Engineer: The target is PatD, a heterocyst frequency control protein from cyanobacteria. The site is a mostly helical surface with an adjoining loop, and the design is a 72-residue minibinder.

Target sequence: MILMVSLPYPSRYQTLKEQLQAVERLAIASQPDVAQVQAAFLQAQQWFQQAILDDTEAAIPEAIAGEVQAYGVELNKQLRLLGIDVMFLQSSRQAQTRMQRQAQIRDRLQLLQTYCDRVLALDSDPAADSEPPSA

Starting binder: DDDDDDDDDDYIEKILSEIQDFIKKVLDDDVSNPNSLEKALAVIKKLIKKSPPSDSDFLRSIYRYLIWIFNQ

Folding the sequences together gives this model.
Amino acid sequence: MILMVSLPYPSRYQTLKEQLQAVERLAIASQPDVAQVQAAFLQAQQWFQQAILDDTEAAIPEAIAGEVQAYGVELNKQLRLLGIDVMFLQSSRQAQTRMQRQAQIRDRLQLLQTYCDRVLALDSDPAADSEPPSA
Amino acid sequence: DDDDDDDDDDYIEKILSEIQDFIKKVLDDDVSNPNSLEKALAVIKKLIKKSPPSDSDFLRSIYRYLIWIFNQ
């Protein structure tokens, strides 16, 4: 898909959220297929990099641009941490360790989806919901 | 049955989990230690040399991922 330039910013975050939900469903399975979890994570990371970090052509209303950028920074950090969590899932030798790592992955995926939801909420009511505390 | 079998697996799992936690602290960037990434890479490099092939391959993938993150 070469024409991401025309995709509005809320759709980019909605797509990321759907990809994170796919990672979550695979990761919380009772016997997760680690290769499938890793592949789903890579797809979400690649989308985030290409559609949110690298593509600056999306029109973001000036009133919310600073807050959207702050969530993008947090999403980037949490996706890097998720990558580590997902990679260490394959190194689990004991069931207790695997379950602990699955819980860590689930908790981080919930946080990531919360950030996506907060960005999406700015689109529906940017003046009322987006005002940072410092303002 | 040897009494020590669980101790060996527990020890390896503990070391790997400590490495994971250390890496996550480095990536979280709230730590005031400016050399934390270099320490993480050095620890991983030492463990690669001391580990059997399957653990070495895993640790090399972690090393490459960290390099990729910080060269972006």

Analyst: The target offers a hydrophobic patch of Leu81, Ile84, Met87 and Phe88, bordered by polar residues and a loop from Ser91 to Gln94. The binder meets it with helices 1 and 3. All structures and outcomes here are computed predictions about the interface, not measurements. Each mutant is compared with the parent, the best design so far.

Engineer: What does Glu18Lys do in binder helix 1?

Analyst: Predicted binding is essentially unchanged, so the parent stays. Neither side chain keeps a contact with the target, which probably explains why reversing the charge matters little.

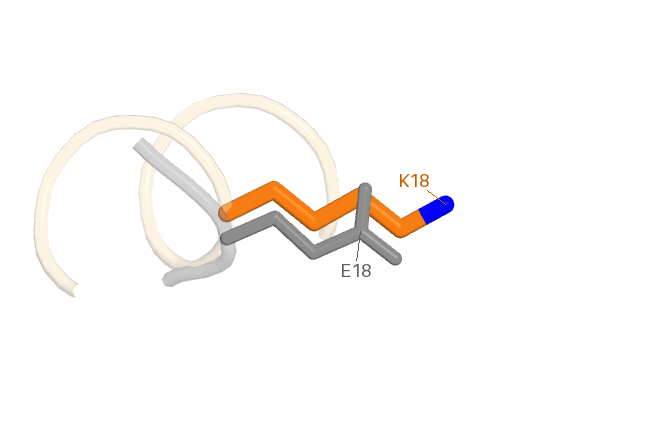
Glu18Lys, with the old side chain gray and the new one orange; target residues, blue in close-ups, are too distant to appear here. Throughout, dashed lines are the polar contacts of just the one model drawn; the text goes by what most predictions agree on, which may be fewer bonds.

Engineer: And Asp3Leu + Glu13Asp + Ser54Asp?

Analyst: This mutant is expected to be a stronger binder and becomes the parent. Binder positions 3 and 54 make no lasting contact before or after. In helix 1, the shorter Asp13 keeps the hydrogen bonds to the target backbone at Arg93 and Gln94, adds one to Thr97, and bonds to Arg101 through its own backbone, while binder Gln20 loses its bond to Arg101. A better fit against the loop is plausible, but no mutation is isolated.

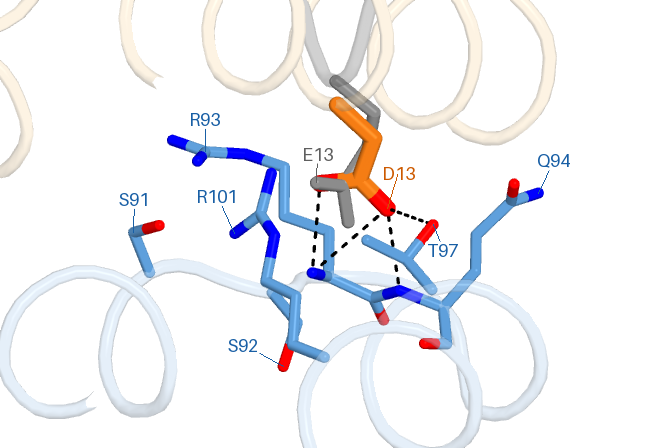
Glu13Asp beside target Ser91, Ser92, Arg93, Gln94, Thr97 and Arg101.

Engineer: What about Phe58Tyr + Tyr65Trp + Trp68Phe in helix 3?

Analyst: Predicted binding is greatly reduced. Binder Tyr58 gains a hydrogen bond to the backbone of target Met87 but gives up packing against Phe88 and Gln90. Trp65 lacks the tyrosine's bond to the target's Arg80 backbone and its contact with Ile84, and Phe68 no longer reaches target Gln45. These aromatics seem not to be freely interchangeable, though their separate effects are unknown.

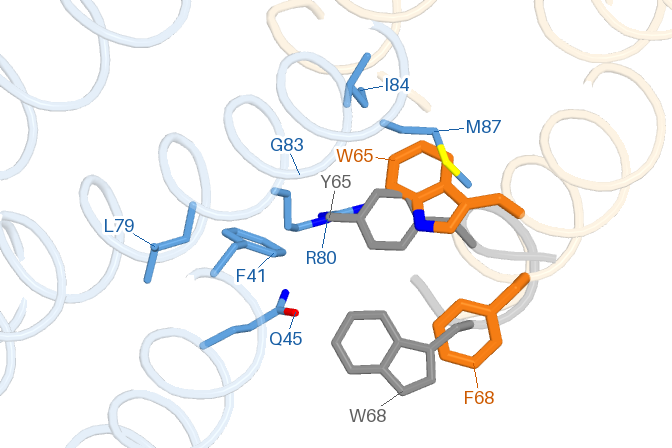
Tyr65Trp and Trp68Phe, with target residues including Gln45, Arg80, Ile84 and Met87.

Engineer: How does Asp28Thr + Val31Gln + Ile62Tyr fare?

Analyst: It comes out far behind in the prediction. In the parent, Asp28 forms a salt bridge with target Lys77, the loop residue Val31 rests on target Arg80, and Ile62 lies against target Met87 and Phe88. The mutant cannot be placed reliably, so there are no new contacts to explain the loss.

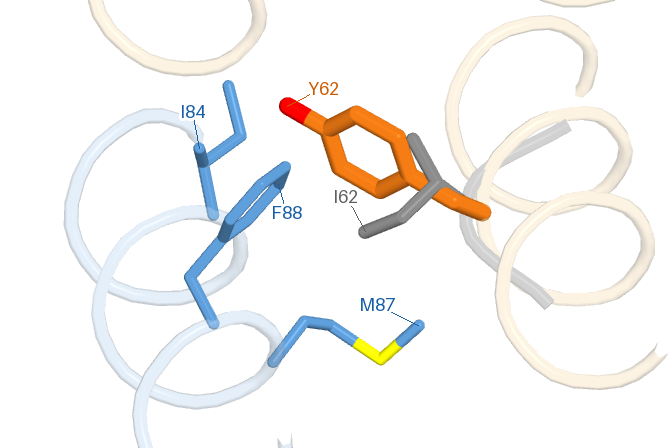
Ile62Tyr with target Ile84, Met87 and Phe88.

Engineer: And Asp28Glu by itself?

Analyst: That is computed to be favorable and is carried forward. This helix 1 residue trades its salt bridge with target Lys77 for packing against Leu81. The extra methylene may let it reach the hydrophobic patch while its charge stays in water.

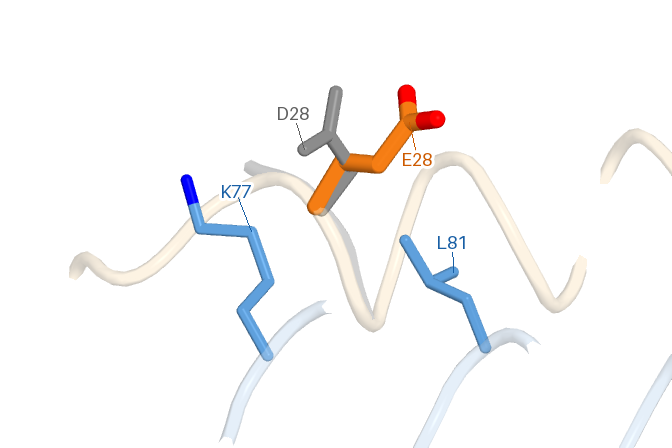
Asp28Glu near target Lys77 and Leu81.

Engineer: What happens with Ile62Phe in helix 3?

Analyst: The mutant is expected to be a much weaker binder. The ring keeps target Met87 and Phe88 and adds Ile84, but helix 1 suffers: Asp13 and Gln20 lose hydrogen bonds to target Arg101 and Gln104 respectively, and binder Ile23 comes off Phe88. The added bulk probably disturbs how the neighboring helix sits.

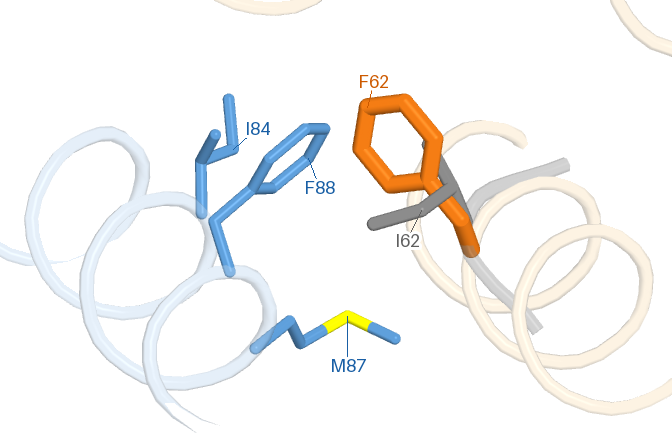
Ile62Phe facing target Ile84, Met87 and Phe88.

Engineer: What about Leu16Val in helix 1?

Analyst: Predicted binding is reduced. Valine touches target Phe88 as leucine does, while binder Asp13 loses its backbone bond to Arg101. A shorter, beta-branched residue may fill the space less well and suit the helix less.

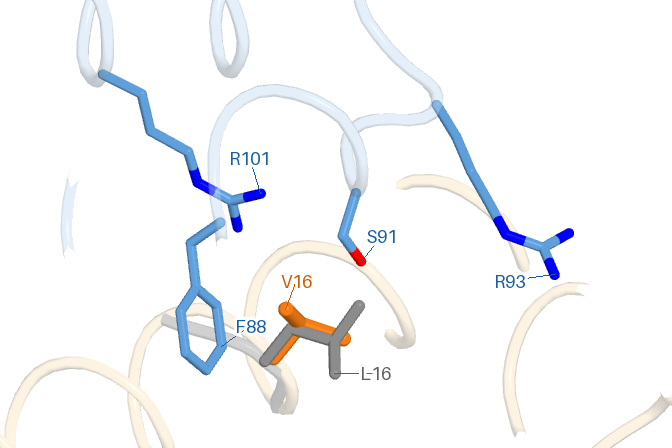
Leu16Val among target Phe88, Ser91, Arg93 and Arg101.

Engineer: And Asp9Ile, earlier in that helix?

Analyst: It is predicted to be deleterious. Aspartate lies against target Arg93; isoleucine keeps that contact and adds Gln94, while binder Lys24 loses touch with target Ile84. Removing a negative charge beside an arginine may cost more than the new packing returns.

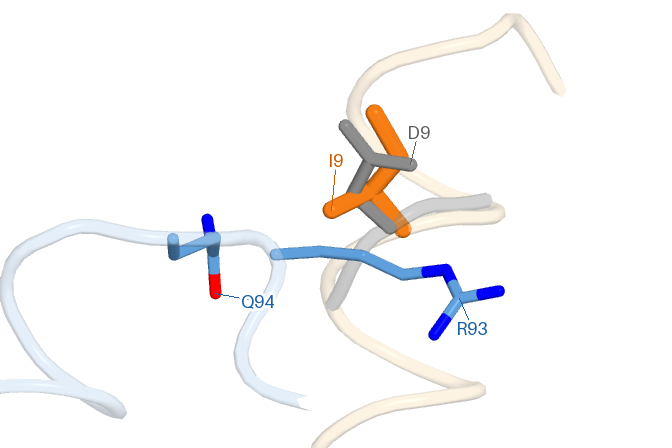
Asp9Ile next to target Arg93 and Gln94.

Engineer: What does Leu27Arg do?

Analyst: It is computed to be strongly unfavorable. The parent's leucine, on helix 1, covers target Leu81 and Ile84, and the mutant has no trustworthy bound arrangement. The likely trouble is placing a charge against hydrophobic side chains, with the target's positive Lys77 and Arg80 nearby.

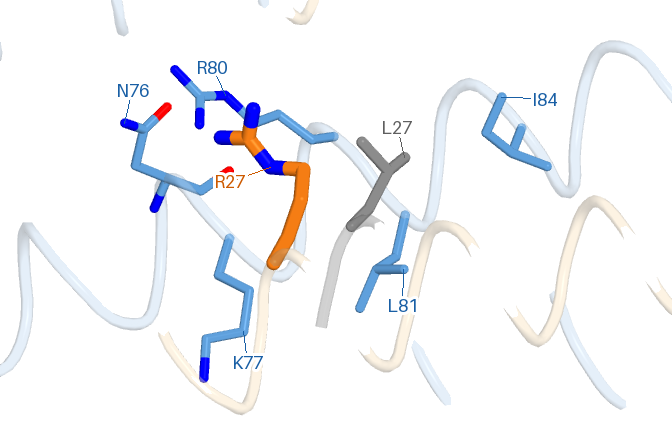
Leu27Arg overlaid on the parent's pose, with target Asn76, Lys77, Arg80, Leu81 and Ile84.

Engineer: How about Asp13Phe + Phe58Leu + Tyr65Asn?

Analyst: This mutant falls far behind in the prediction, and its position on the target is uncertain. In the parent, Asp13 hydrogen-bonds to the target loop, while Phe58 and Tyr65 both lie against target Met87 and its neighbors. Losing the carboxylate or either ring could be responsible.

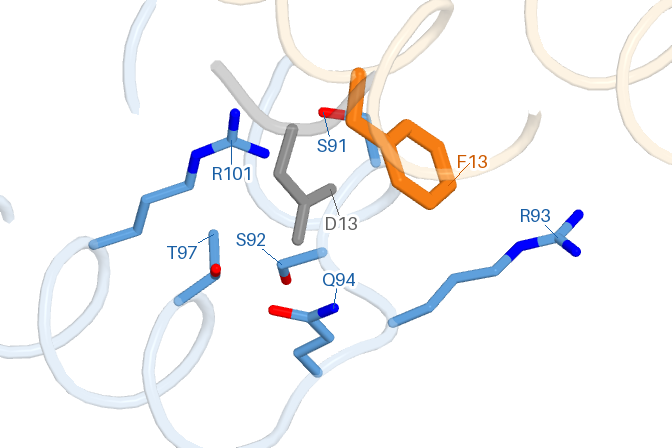
Asp13Phe with the target's Ser91 to Gln94 loop, Thr97 and Arg101.

Engineer: And Asp6Leu + Gln20Met + Leu27Tyr, all in helix 1?

Analyst: Predicted binding is sharply reduced. Position 6 only grazes target Gln94 either way. Met20 lies against target Phe88 and Arg101 but loses glutamine's hydrogen bonds to Asp85 and Gln104. Tyr27 keeps target Leu81 and exchanges Ile84 for Lys77 and Arg80. Either the lost bonds or the shifted packing might matter most.

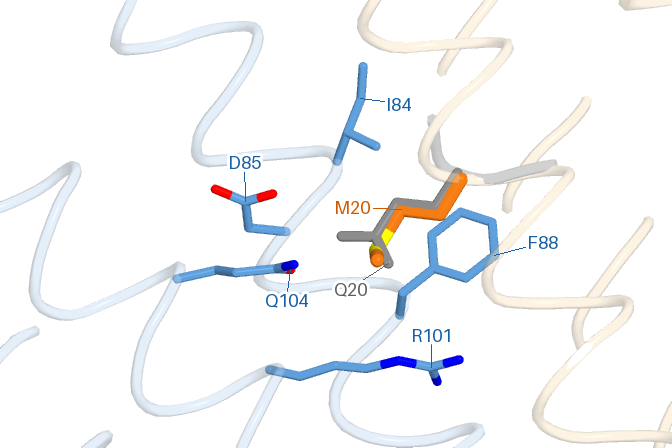
Gln20Met amid target Ile84, Asp85, Phe88, Arg101 and Gln104.

Engineer: What comes of Phe58Tyr + Tyr65Arg + Gln72Asn?

Analyst: The combination is predicted to be highly deleterious. Binder Tyr58 bonds to the backbone of target Ser91 but leaves Met87 and Phe88. Arg65 retains only target Met87, and the terminal Asn72 merely brushes target Arg80, whereas glutamine bonds to Gln49. Helix 3 appears to cover less of the hydrophobic patch, though no single mutation can be blamed.

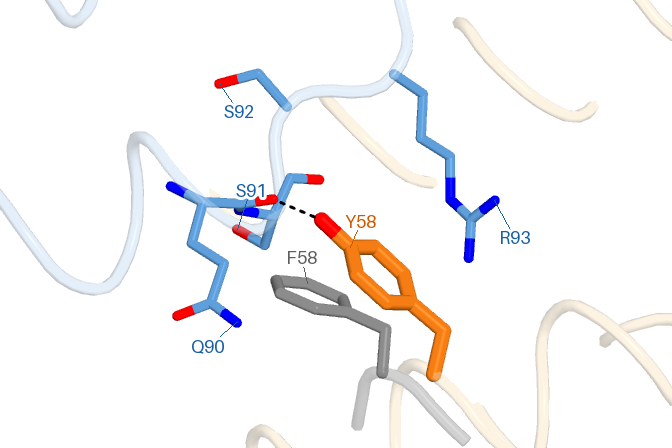
Phe58Tyr, with the parent overlaid on the mutant's pose, beside target Gln90, Ser91, Ser92 and Arg93.

Engineer: What about Gln20Leu alone?

Analyst: It is expected to give a weaker binder. Leucine contacts target Ile84 and Phe88 but cannot hydrogen-bond to Asp85 or Gln104. Binder Lys24 picks up Gln104, yet both it and Leu27 come off target Ile84, and binder Asp13 loses its backbone bond to Arg101. This suggests that position 20 needs its polar amide, consistent with the methionine-containing mutant.

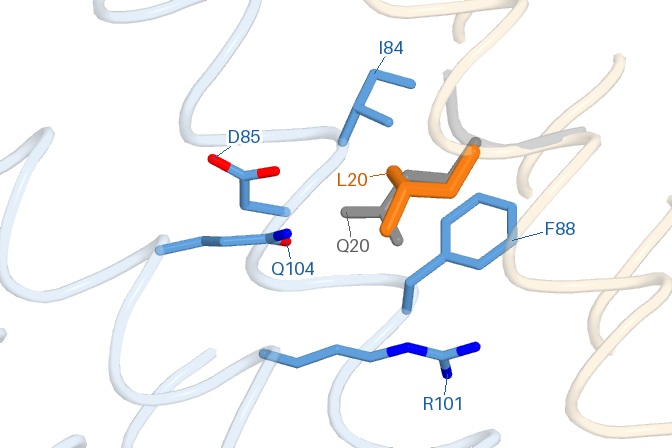
Gln20Leu with target Ile84, Asp85, Phe88, Arg101 and Gln104.

Engineer: And Leu16Trp?

Analyst: It comes out ahead in the prediction and joins the parent. The contact moves from target Phe88 to Ser91, while binder Asp13 loses its backbone bond to Arg101 and binder Asp55 its salt bridge with Arg93. Those changes alone don't explain the gain. A large side chain may fill the space by the loop better, which would also fit the valine result.

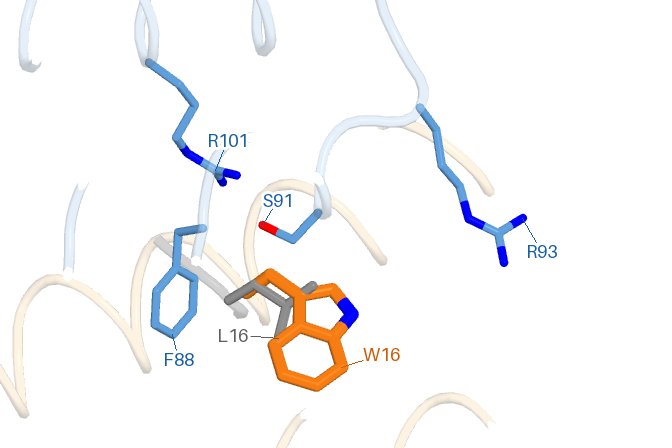
Leu16Trp among target Phe88, Ser91, Arg93 and Arg101.

Engineer: What does Ser61Ala do in helix 3?

Analyst: It is predicted to be neutral and is not kept. Both residues only skim target Met87, so the hydroxyl seems dispensable. Binder Asp13 regains its backbone bond to Arg101 with no evident benefit.

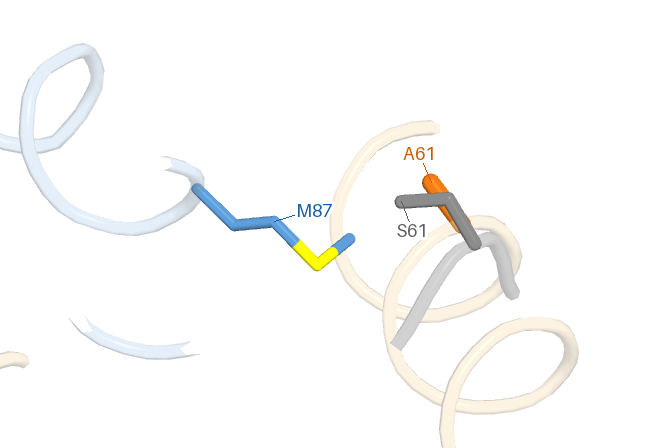
Ser61Ala beside target Met87.

Engineer: How about Ser17Asp in helix 1?

Analyst: Predicted binding is about the same, and the parent keeps serine. A hydrogen bond to target Arg101 becomes a salt bridge, and binder Lys24 gains a bond to Gln104. The cost of taking water from the charges may offset their attraction.

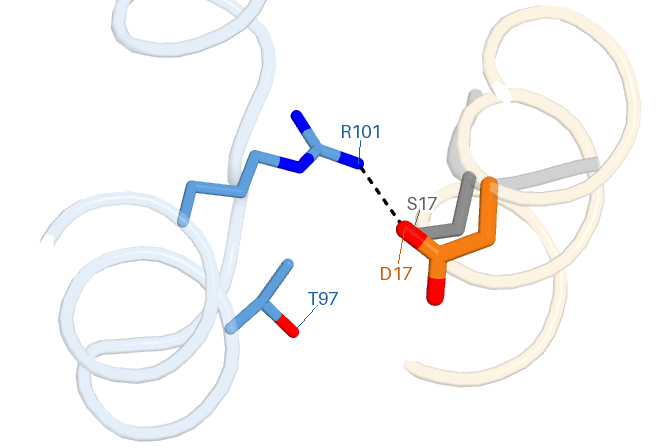
Ser17Asp near target Thr97 and Arg101.

Engineer: And Ile12Val + Asp13Ser + Ser17Val?

Analyst: That is computed to be very unfavorable. Val12 loses isoleucine's contact with target Arg93. Ser13 only brushes target Gln94 and Thr97, without aspartate's hydrogen bonds, and Val17 lacks serine's bond to target Arg101. Binder Asp9 and Gln20 also lose Gln94 packing and the Gln104 bond, respectively. Together the mutations seem to loosen helix 1 around the loop.

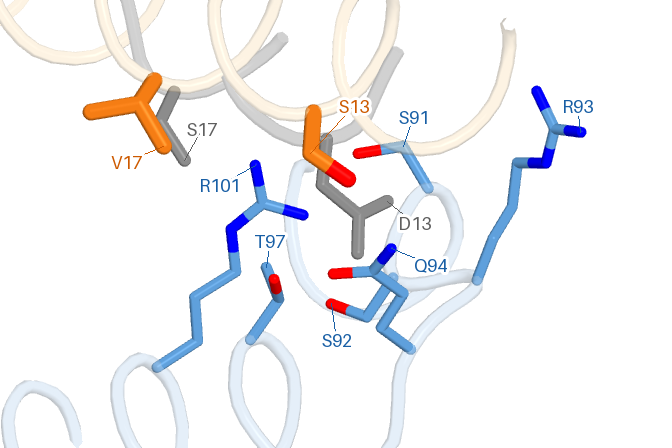
Asp13Ser and Ser17Val with the target's Ser91 to Gln94 loop, Thr97 and Arg101.

Engineer: Which design is best overall?

Analyst: The one carrying Asp3Leu + Glu13Asp + Leu16Trp + Asp28Glu + Ser54Asp. Its predicted binding is greatly improved over the start, and its interface is modelled with confidence.

Final binder: DDLDDDDDDDYIDKIWSEIQDFIKKVLEDDVSNPNSLEKALAVIKKLIKKSPPDDSDFLRSIYRYLIWIFNQ

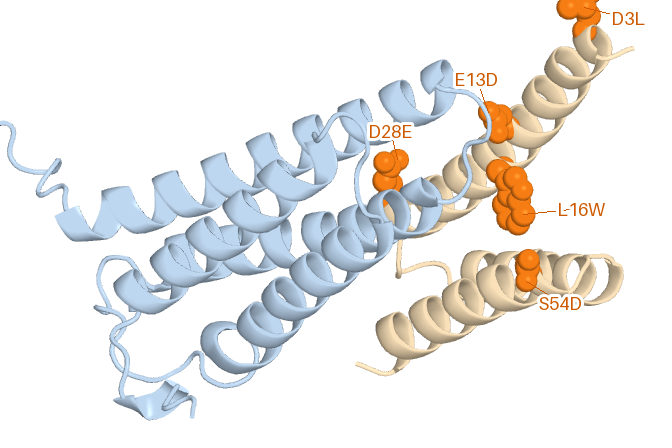
The final complex, with the target pale blue, the binder pale orange and side chains that differ from the start as orange spheres.

Engineer: So what does this target want from a binder?

Analyst: The predictions favor well-fitted hydrophobic cover for target Leu81, Ile84, Met87 and Phe88. The binder supplies it with aliphatic Ile23, Leu27 and Ile62 and aromatic Phe58 and Tyr65, although Ile23 is never varied and those aromatics change only in combinations. At the edges, tryptophan is preferred at binder position 16 and glutamate at 28.

They also favor polar partners around that patch: binder Asp9 by target Arg93, binder Asp13 against the loop backbone and Thr97, and binder Gln20 linking target Asp85 and Gln104. Serine or aspartate serves at 17, and positions 18 and 61 tolerate the changes tried. The predictions disfavor arginine at 27, phenylalanine at 62, valine at 16, and hydrophobic replacements at 9 or 20, even when the new side chain picks up a contact.